An aspartate set between a leucine and a proline, in a loop near the start of the chain, was the most distinctive residue of the surface examined here. The target was the histone protein Lsr2 from Serinibacter arcticus, possibly a single domain of it, and the binder was a nanobody of 124 residues.

Target sequence: MKVDDLDPSIDVDVRTVTFAYEGTEYEIDLGRSNREALAEILADYVDAGRPTRGPAATTRRARARAEAAEIRAWAAAHGIELSDRGRLPARVRARYESERAH

Starting nanobody: QVQLVESGGGLVQAGGSLRLSCAASERKFNFGDMGWFRQAPGKEREFVAAINRESGRTDYADSVKGRFTISRDNNKNTISLQMNSLKPEDTAVYYCAARLIQRADLRTGPYDHWGQGTQVTVSS

Backbone model:
Amino acid sequence: MKVDDLDPSIDVDVRTVTFAYEGTEYEIDLGRSNREALAEILADYVDAGRPTRGPAATTRRARARAEAAEIRAWAAAHGIELSDRGRLPARVRARYESERAH
Amino acid sequence: QVQLVESGGGLVQAGGSLRLSCAASERKFNFGDMGWFRQAPGKEREFVAAINRESGRTDYADSVKGRFTISRDNNKNTISLQMNSLKPEDTAVYYCAARLIQRADLRTGPYDHWGQGTQVTVSS
Repeated sequence: MKVDDLDPSIDVDVRTVTFAYEGTEYEIDLGRSNREALAEILADYVDAGRPTRGPAATTRRARARAEAAEIRAWAAAHGIELSDRGRLPARVRARYESERAH
Repeated sequence: QVQLVESGGGLVQAGGSLRLSCAASERKFNFGDMGWFRQAPGKEREFVAAINRESGRTDYADSVKGRFTISRDNNKNTISLQMNSLKPEDTAVYYCAARLIQRADLRTGPYDHWGQGTQVTVSS
């Protein structure tokens, strides 16, 4: 049976939560109220940050891939040759964005 | 910005009673631990009593055990301190304090939110 690591008198609805700071990853067992407190303390940083691991990072990478695929399709339609791999050239992305804005 | 408001302080003769209250003006903060500290002139601020919002677990300074009772309204982010058998040594400014995190040690660790304080004066 897990207990809350900050208040061991809490032994109901305790879950392991992970976080990282400055390259160190941590696990901590927290009850519901302390999970909510941690989320509130972190809220502004999470909203401003760019996720690099986990489901939100997967979603961000998927959106980046979808945009890259859209730009490659547009480039092909305009006769611009690009490699099948690697980063899109900045010039190509800038032209795509400029033509979309009109 | 500071969201804790104390009430109930005043002047009382020794042996009397007072009830302090503390309300949070912003209910969006679900404070985990709340409590009372006091500061007499020329002394450091000291712990009086605290309560964990979720479990109702309490702790009291030795000097007030059996005389003071802390209580909490679970749904309103409010706490009260019933002070009985008051002594001149209880004379101080009483501060309400709160923090988001629940911790095993209610007496110590940072409390993040503080009230302005309410004066309690016990005459002999």

All structures and all effects on binding were computed, and none was measured. Residues are numbered sequentially along each chain, without an antibody numbering scheme. Every substitution was made in the nanobody, and each step was built on the best design so far, called the incumbent. The starting design could not be placed reliably on the target.

The first step was F29P+L100F, and binding-wise the variant was predicted to be essentially unchanged. It put a rigid proline in CDR1 and an aromatic ring in CDR3, but the binding mode remained uncertain, and neither substitution was kept.

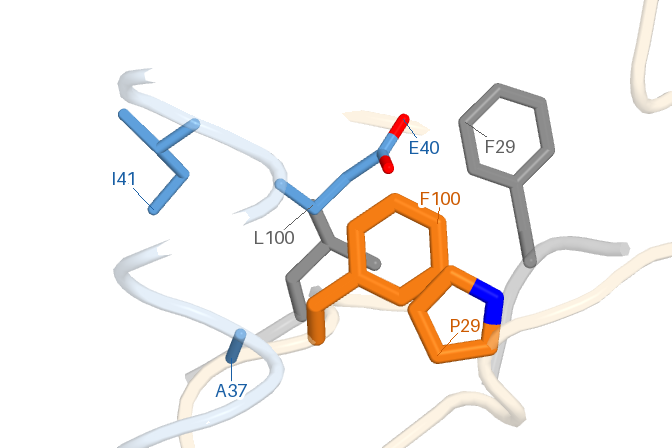
F29P+L100F near target Ala37, Glu40 and Ile41, with old side chains in gray, new ones in orange and target residues in blue, as in all the close-ups. Each close-up shows one of several predicted models, with close polar atoms joined by dashes; the discussion ignores those that don't recur across predictions.

With Y111W, modelled binding held about steady. Enlarging this CDR3 ring did not settle the nanobody on the target, so the starting design remained the incumbent.

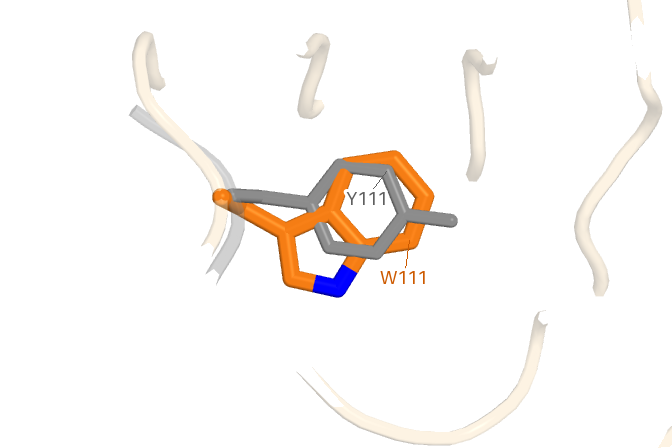
Y111W, with no target residue close enough to be drawn.

In terms of predicted binding, R103Y made the nanobody inferior to the incumbent. A positive CDR3 side chain became a neutral aromatic one, but neither version had dependable contacts that could explain the decline.

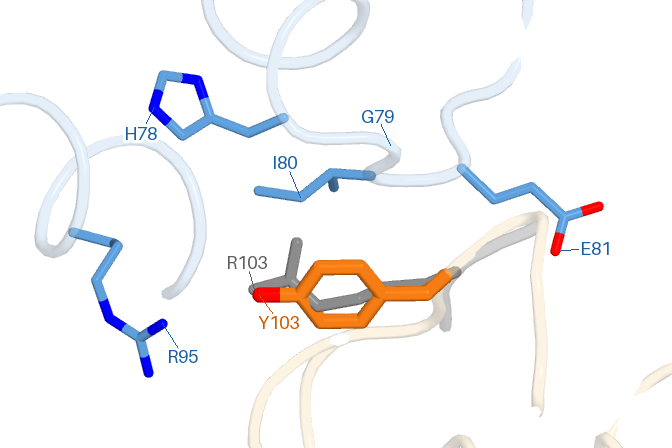
R103Y, with the old binder laid onto the new pose, near target His78, Gly79, Ile80, Glu81 and Arg95.

The pair R53G+R57Y weakened the computed interaction. It removed two positive charges from CDR2, a plausible cost against a target rich in acidic residues, although the placement was too uncertain to confirm this.

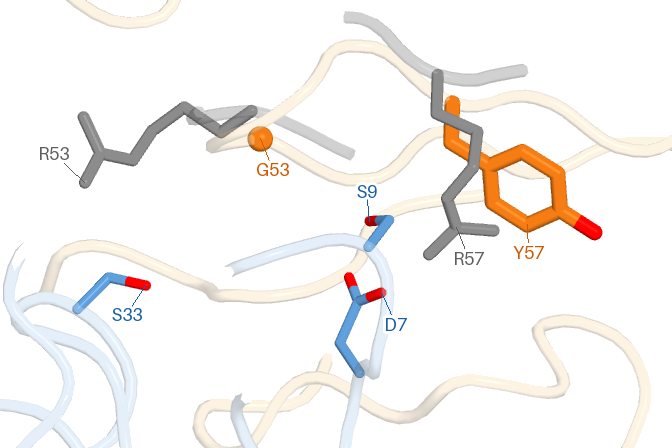
R53G+R57Y near target Asp7, Ser9 and Ser33.

When L100Y+A104K was introduced, the predicted verdict was impairment. Both CDR3 side chains grew larger and more polar. With no settled complex before or after, the loss could not be traced to either.

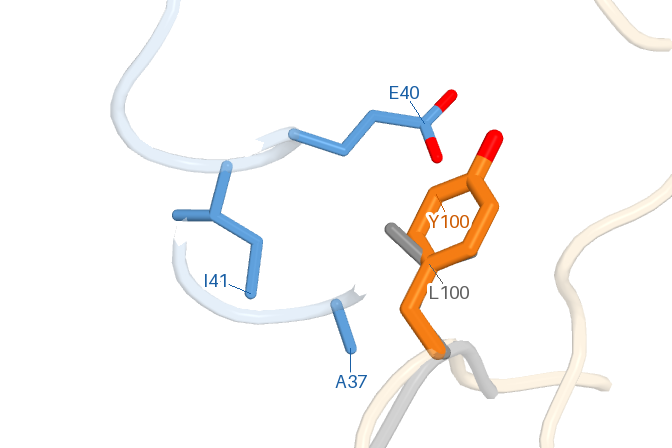
L100Y near target Ala37, Glu40 and Ile41.

Binding-wise, the R57Y+I101G variant was impaired in the model. It exchanged a CDR2 charge for a ring and stripped a hydrophobic side chain from CDR3. Again there were no trustworthy contacts to interpret, and the starting design stood.

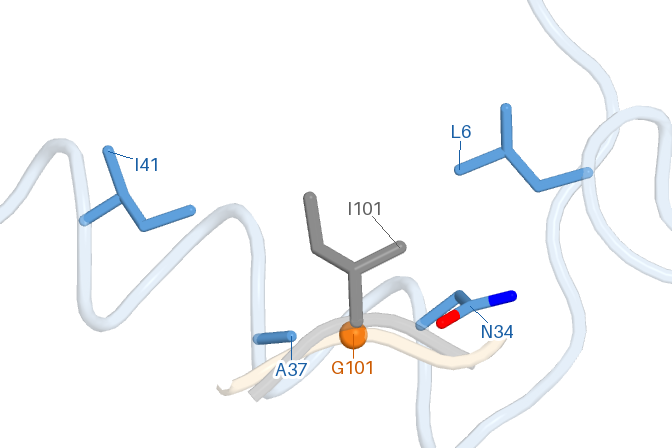
I101G near target Leu6, Asn34, Ala37 and Ile41.

With F29P+N52S, predicted binding rose, and the variant became the incumbent. The nanobody now took up a defined position, with its Pro29 in CDR1 just grazing target Glu40 and its Ser52 in CDR2 making no consistent contact. Such sparse contacts did not explain the gain, which may have come from a change in loop shape. Proline had brought no gain alongside L100F and serine was never tested alone, so the credit belonged to the pair.

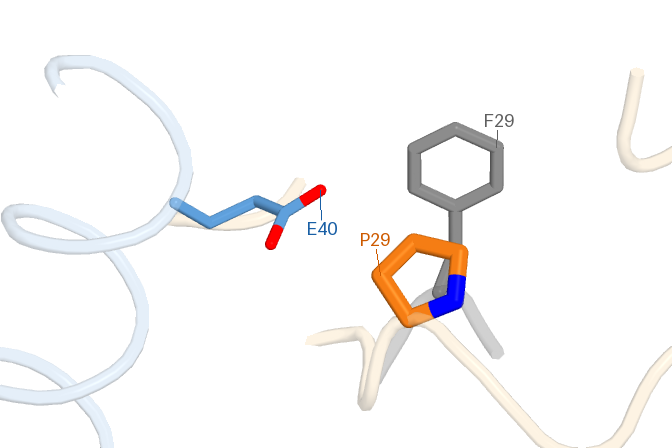
F29P near target Glu40.

In terms of modelled binding, R57G+L100R left the nanobody far inferior to the incumbent. In CDR2, Arg57 had formed a salt bridge with target Asp7 and a hydrogen bond to target Ser9, while Leu100 in CDR3 had rested against target Glu40. The variant no longer had a defined position. Glycine could supply neither polar contact, and an arginine in place of the leucine beside the glutamate evidently did not compensate.

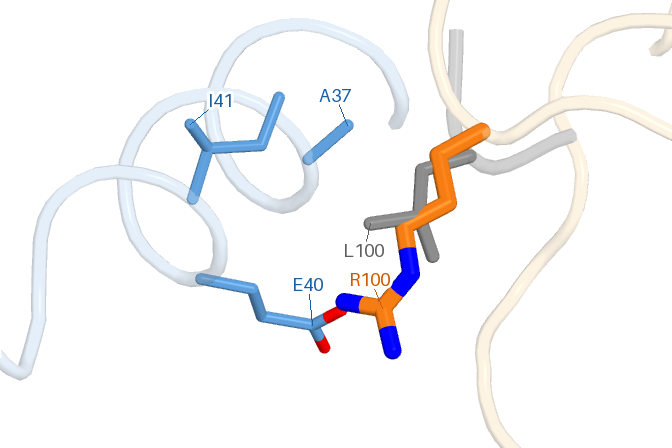
L100R near target Ala37, Glu40 and Ile41.

The substitution I101L left the predicted interaction much as it was. The nanobody's Ile101, in CDR3, had lain against target Ile41, and leucine reached both Ile41 and target Leu6. This hydrophobic patch seemed to accept either isomer, but the extra contact brought no clear advantage, and isoleucine stayed.

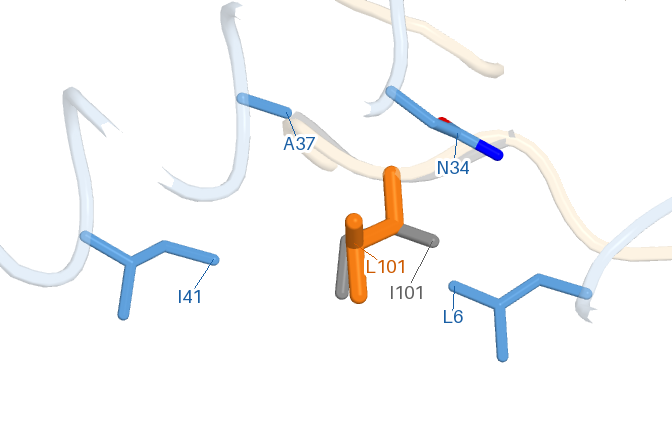
I101L near target Leu6, Asn34, Ala37 and Ile41.

When E54R+R103P was introduced, the computed verdict was severe impairment. Glu54 in CDR2 had fitted against target Ile10 and Ser33, whereas Arg103 in CDR3 had only brushed target Leu6 and Asp7. Afterwards the complex was no longer well defined. A longer, oppositely charged side chain may have spoiled the fit in CDR2, or proline may have distorted CDR3.

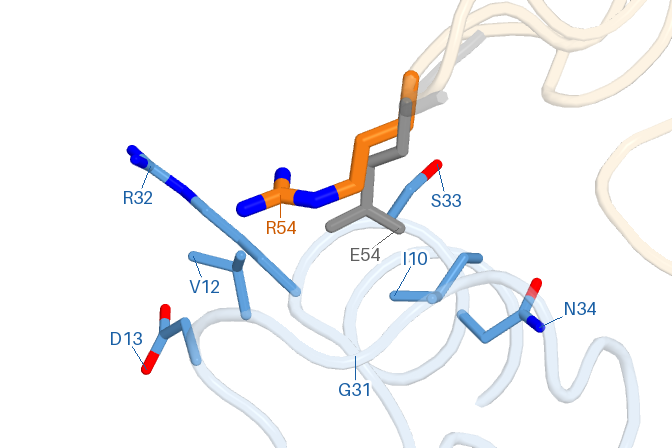
E54R, with the variant laid onto the earlier design's pose, near target Ile10, Val12, Asp13 and Gly31 through Asn34.

Binding-wise, the G32D+A104L variant was predicted to be greatly impaired. Gly32 in CDR1 had sat in light contact with target Ser33, and Ala104 in CDR3 had shared a backbone-to-backbone hydrogen bond with target Leu6. The variant could not be placed reliably. Both positions lay close to the target, so added bulk at either could have prevented a close approach.

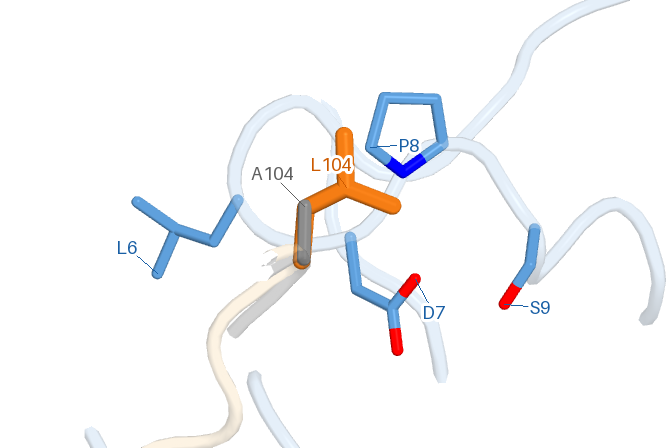
A104L, with the variant laid onto the earlier design's pose, near target Leu6, Asp7, Pro8 and Ser9.

With K28T+R57K, binding rose according to the model, and both substitutions passed into a new incumbent. Position 28 in CDR1 made no lasting contact as lysine or as threonine. The nanobody's Lys57 kept the salt bridge to target Asp7 but lacked arginine's hydrogen bond to target Ser9. Elsewhere, its Arg53 gained a salt bridge with target Glu36, and its Gln102 stopped resting against target Ile10. A small shift that paired a second set of charges may explain the gain, though neither substitution could be credited alone.

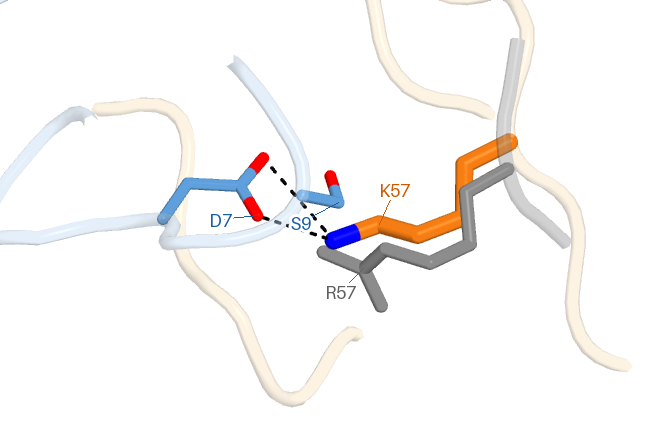
R57K near target Asp7 and Ser9.

In terms of predicted binding, P29K+A104S made the nanobody inferior to the incumbent. Its Pro29, by now lying against target Glu40, gave way to a lysine that formed a salt bridge with that residue. Its Ser104 retained the backbone bond to target Leu6, and its Gln102 gained a hydrogen bond to target Ser33. The contacts therefore did not account for the decline. Perhaps the rigidity of proline was worth more than the added ion pair.

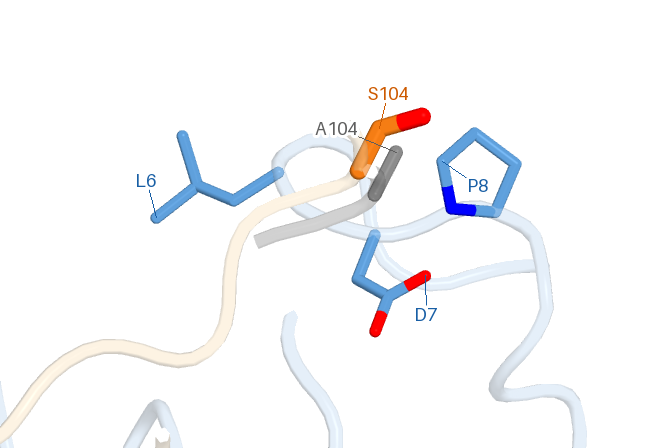
A104S near target Leu6, Asp7 and Pro8.

The CDR3 pair Q102T+R103H weakened the modelled interaction. Like the glutamine before it, Thr102 hydrogen-bonded to target Asp7 and made a backbone hydrogen bond with target Asn34. His103 skimmed target Leu6 and Asp7 just as arginine had. The contacts offered no explanation, although losing a positive charge near the aspartate was one possibility.

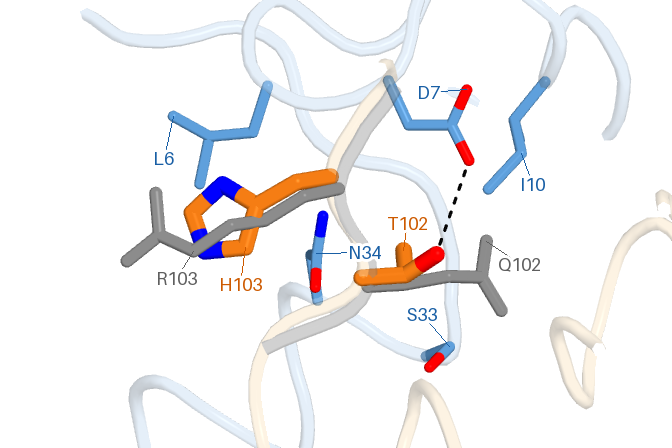
Q102T+R103H near target Leu6, Asp7, Ile10, Ser33 and Asn34.

When I101L+R103D was introduced, the predicted verdict was a large impairment. The nanobody's Ile101 had contacted target Ile41 and its Arg103 had lightly touched target Leu6 and Asp7, but the variant found no dependable position. Because I101L alone had been tolerated in an earlier incumbent, suspicion fell mainly on R103D. A carboxylate there would probably be repelled by target Asp7.

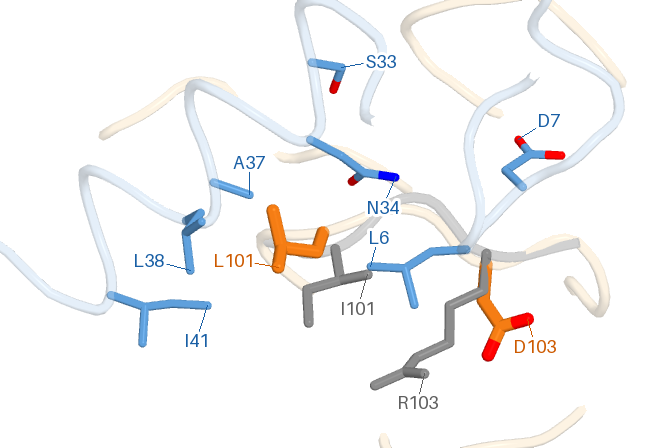
I101L+R103D, with the variant laid onto the earlier design's pose, near target Leu6, Asp7, Ser33, Asn34, Ala37, Leu38 and Ile41.

Binding-wise, the G32A variant was severely impaired in the prediction. The nanobody's Gly32 had made only slight contact with target Ser33, yet one added methyl group left the complex ill defined. There may have been no room for a side chain, or CDR1 may have needed backbone angles that favor glycine. Either reading also fitted the earlier result with aspartate at this position.

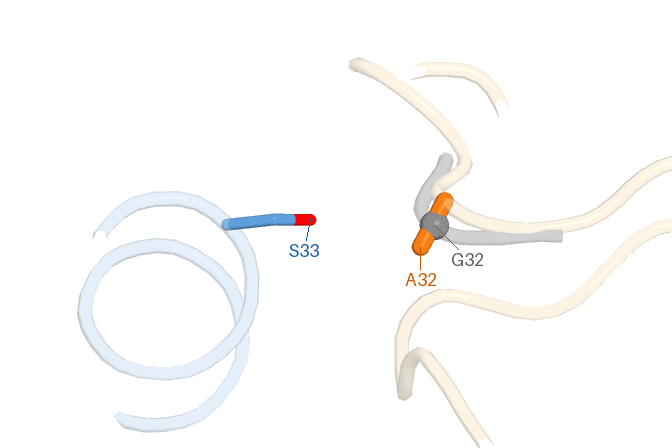
G32A near target Ser33.

With S55N, computed binding rose, and the variant became the incumbent. Ser55 in CDR2 had scarcely reached target Ser9 and Ile10, whereas asparagine hydrogen-bonded to both the backbone and the side chain of Ser9. In CDR3, Ile101 also settled against target Leu6, and Gln102 against target Asp7 and Ile10. This gain belonged to a single substitution. The longer amide probably bridged a gap that serine could not, drawing the neighboring surfaces together.

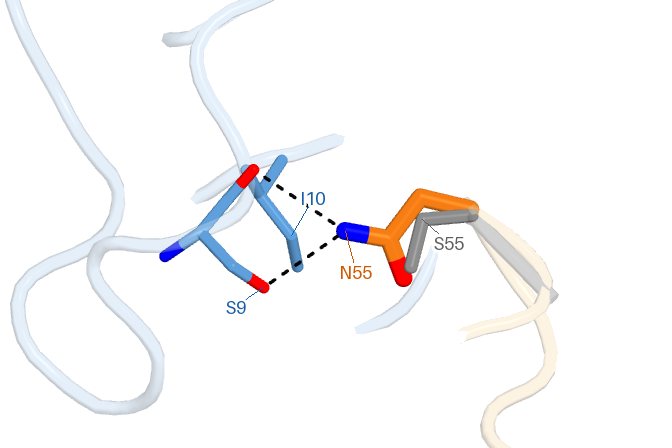
S55N near target Ser9 and Ile10.

In terms of predicted binding, I101S+R103Y made the nanobody inferior to the incumbent. Its Ile101 had fitted against target Leu6 and Ile41, while serine only grazed these two and target Asn34 and Ala37. Its Tyr103 lay more firmly against Leu6 than arginine had, but its Glu54 lost a hydrogen bond to the backbone of target Arg32. Poorer hydrophobic cover and the missing positive charge could both have contributed, and the pair was discarded.

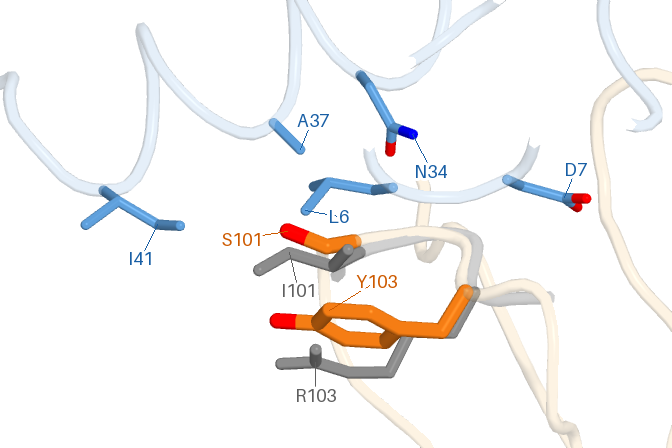
I101S+R103Y near target Leu6, Asp7, Asn34, Ala37 and Ile41.

The best design overall thus carried K28T+F29P+N52S+S55N+R57K. It was predicted to bind far better than the starting nanobody, although its modelled interface was only moderately certain.

Final nanobody: QVQLVESGGGLVQAGGSLRLSCAASERTPNFGDMGWFRQAPGKEREFVAAISRENGKTDYADSVKGRFTISRDNNKNTISLQMNSLKPEDTAVYYCAARLIQRADLRTGPYDHWGQGTQVTVSS

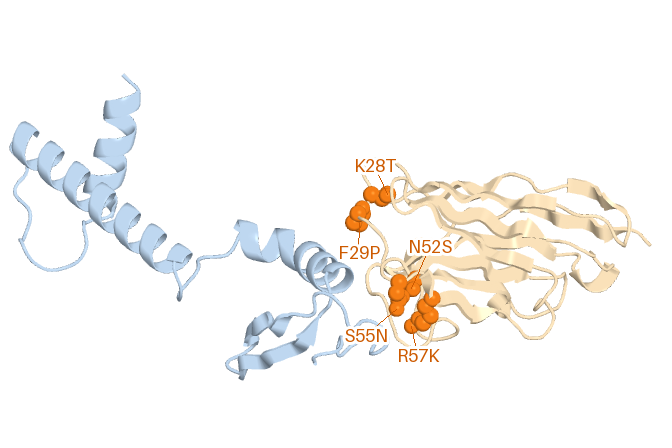
The whole final complex, with the target in pale blue, the binder in pale orange and the side chains that differ from the start as orange spheres.

For this target, the predictions favored a binder that spanned the loop from Leu6 to Ile10 and the helix from Arg32 to Ile41. CDR2 supplied most of the polar contacts through two positive side chains, Lys57 facing target Asp7 and Arg53 facing target Glu36 and Ser33. Between them, the amide of Asn55 hydrogen-bonded to target Ser9, and Glu54 lay against target Ile10 while bonding to the backbone of target Arg32 and Ser33.

In CDR3, the models favored a branched hydrophobic residue at position 101, isoleucine or leucine, to cover target Leu6 and Ile41. Gln102 provided hydrogen bonds to target Asp7 and Asn34, and the small Ala104 met the backbone of target Leu6. Leu100, together with Pro29 from CDR1, rested against target Glu40.

The clearest things to avoid were a side chain at binder position 32 and the loss of the binder's Arg103, especially to an acid. Both residues touched the target only lightly, yet every variant that replaced either was predicted to bind worse. The predictions also disfavored shrinking position 101, enlarging position 104, reversing the charge at 54 and removing the charge at 57, although each of these was seen only in combination with another substitution.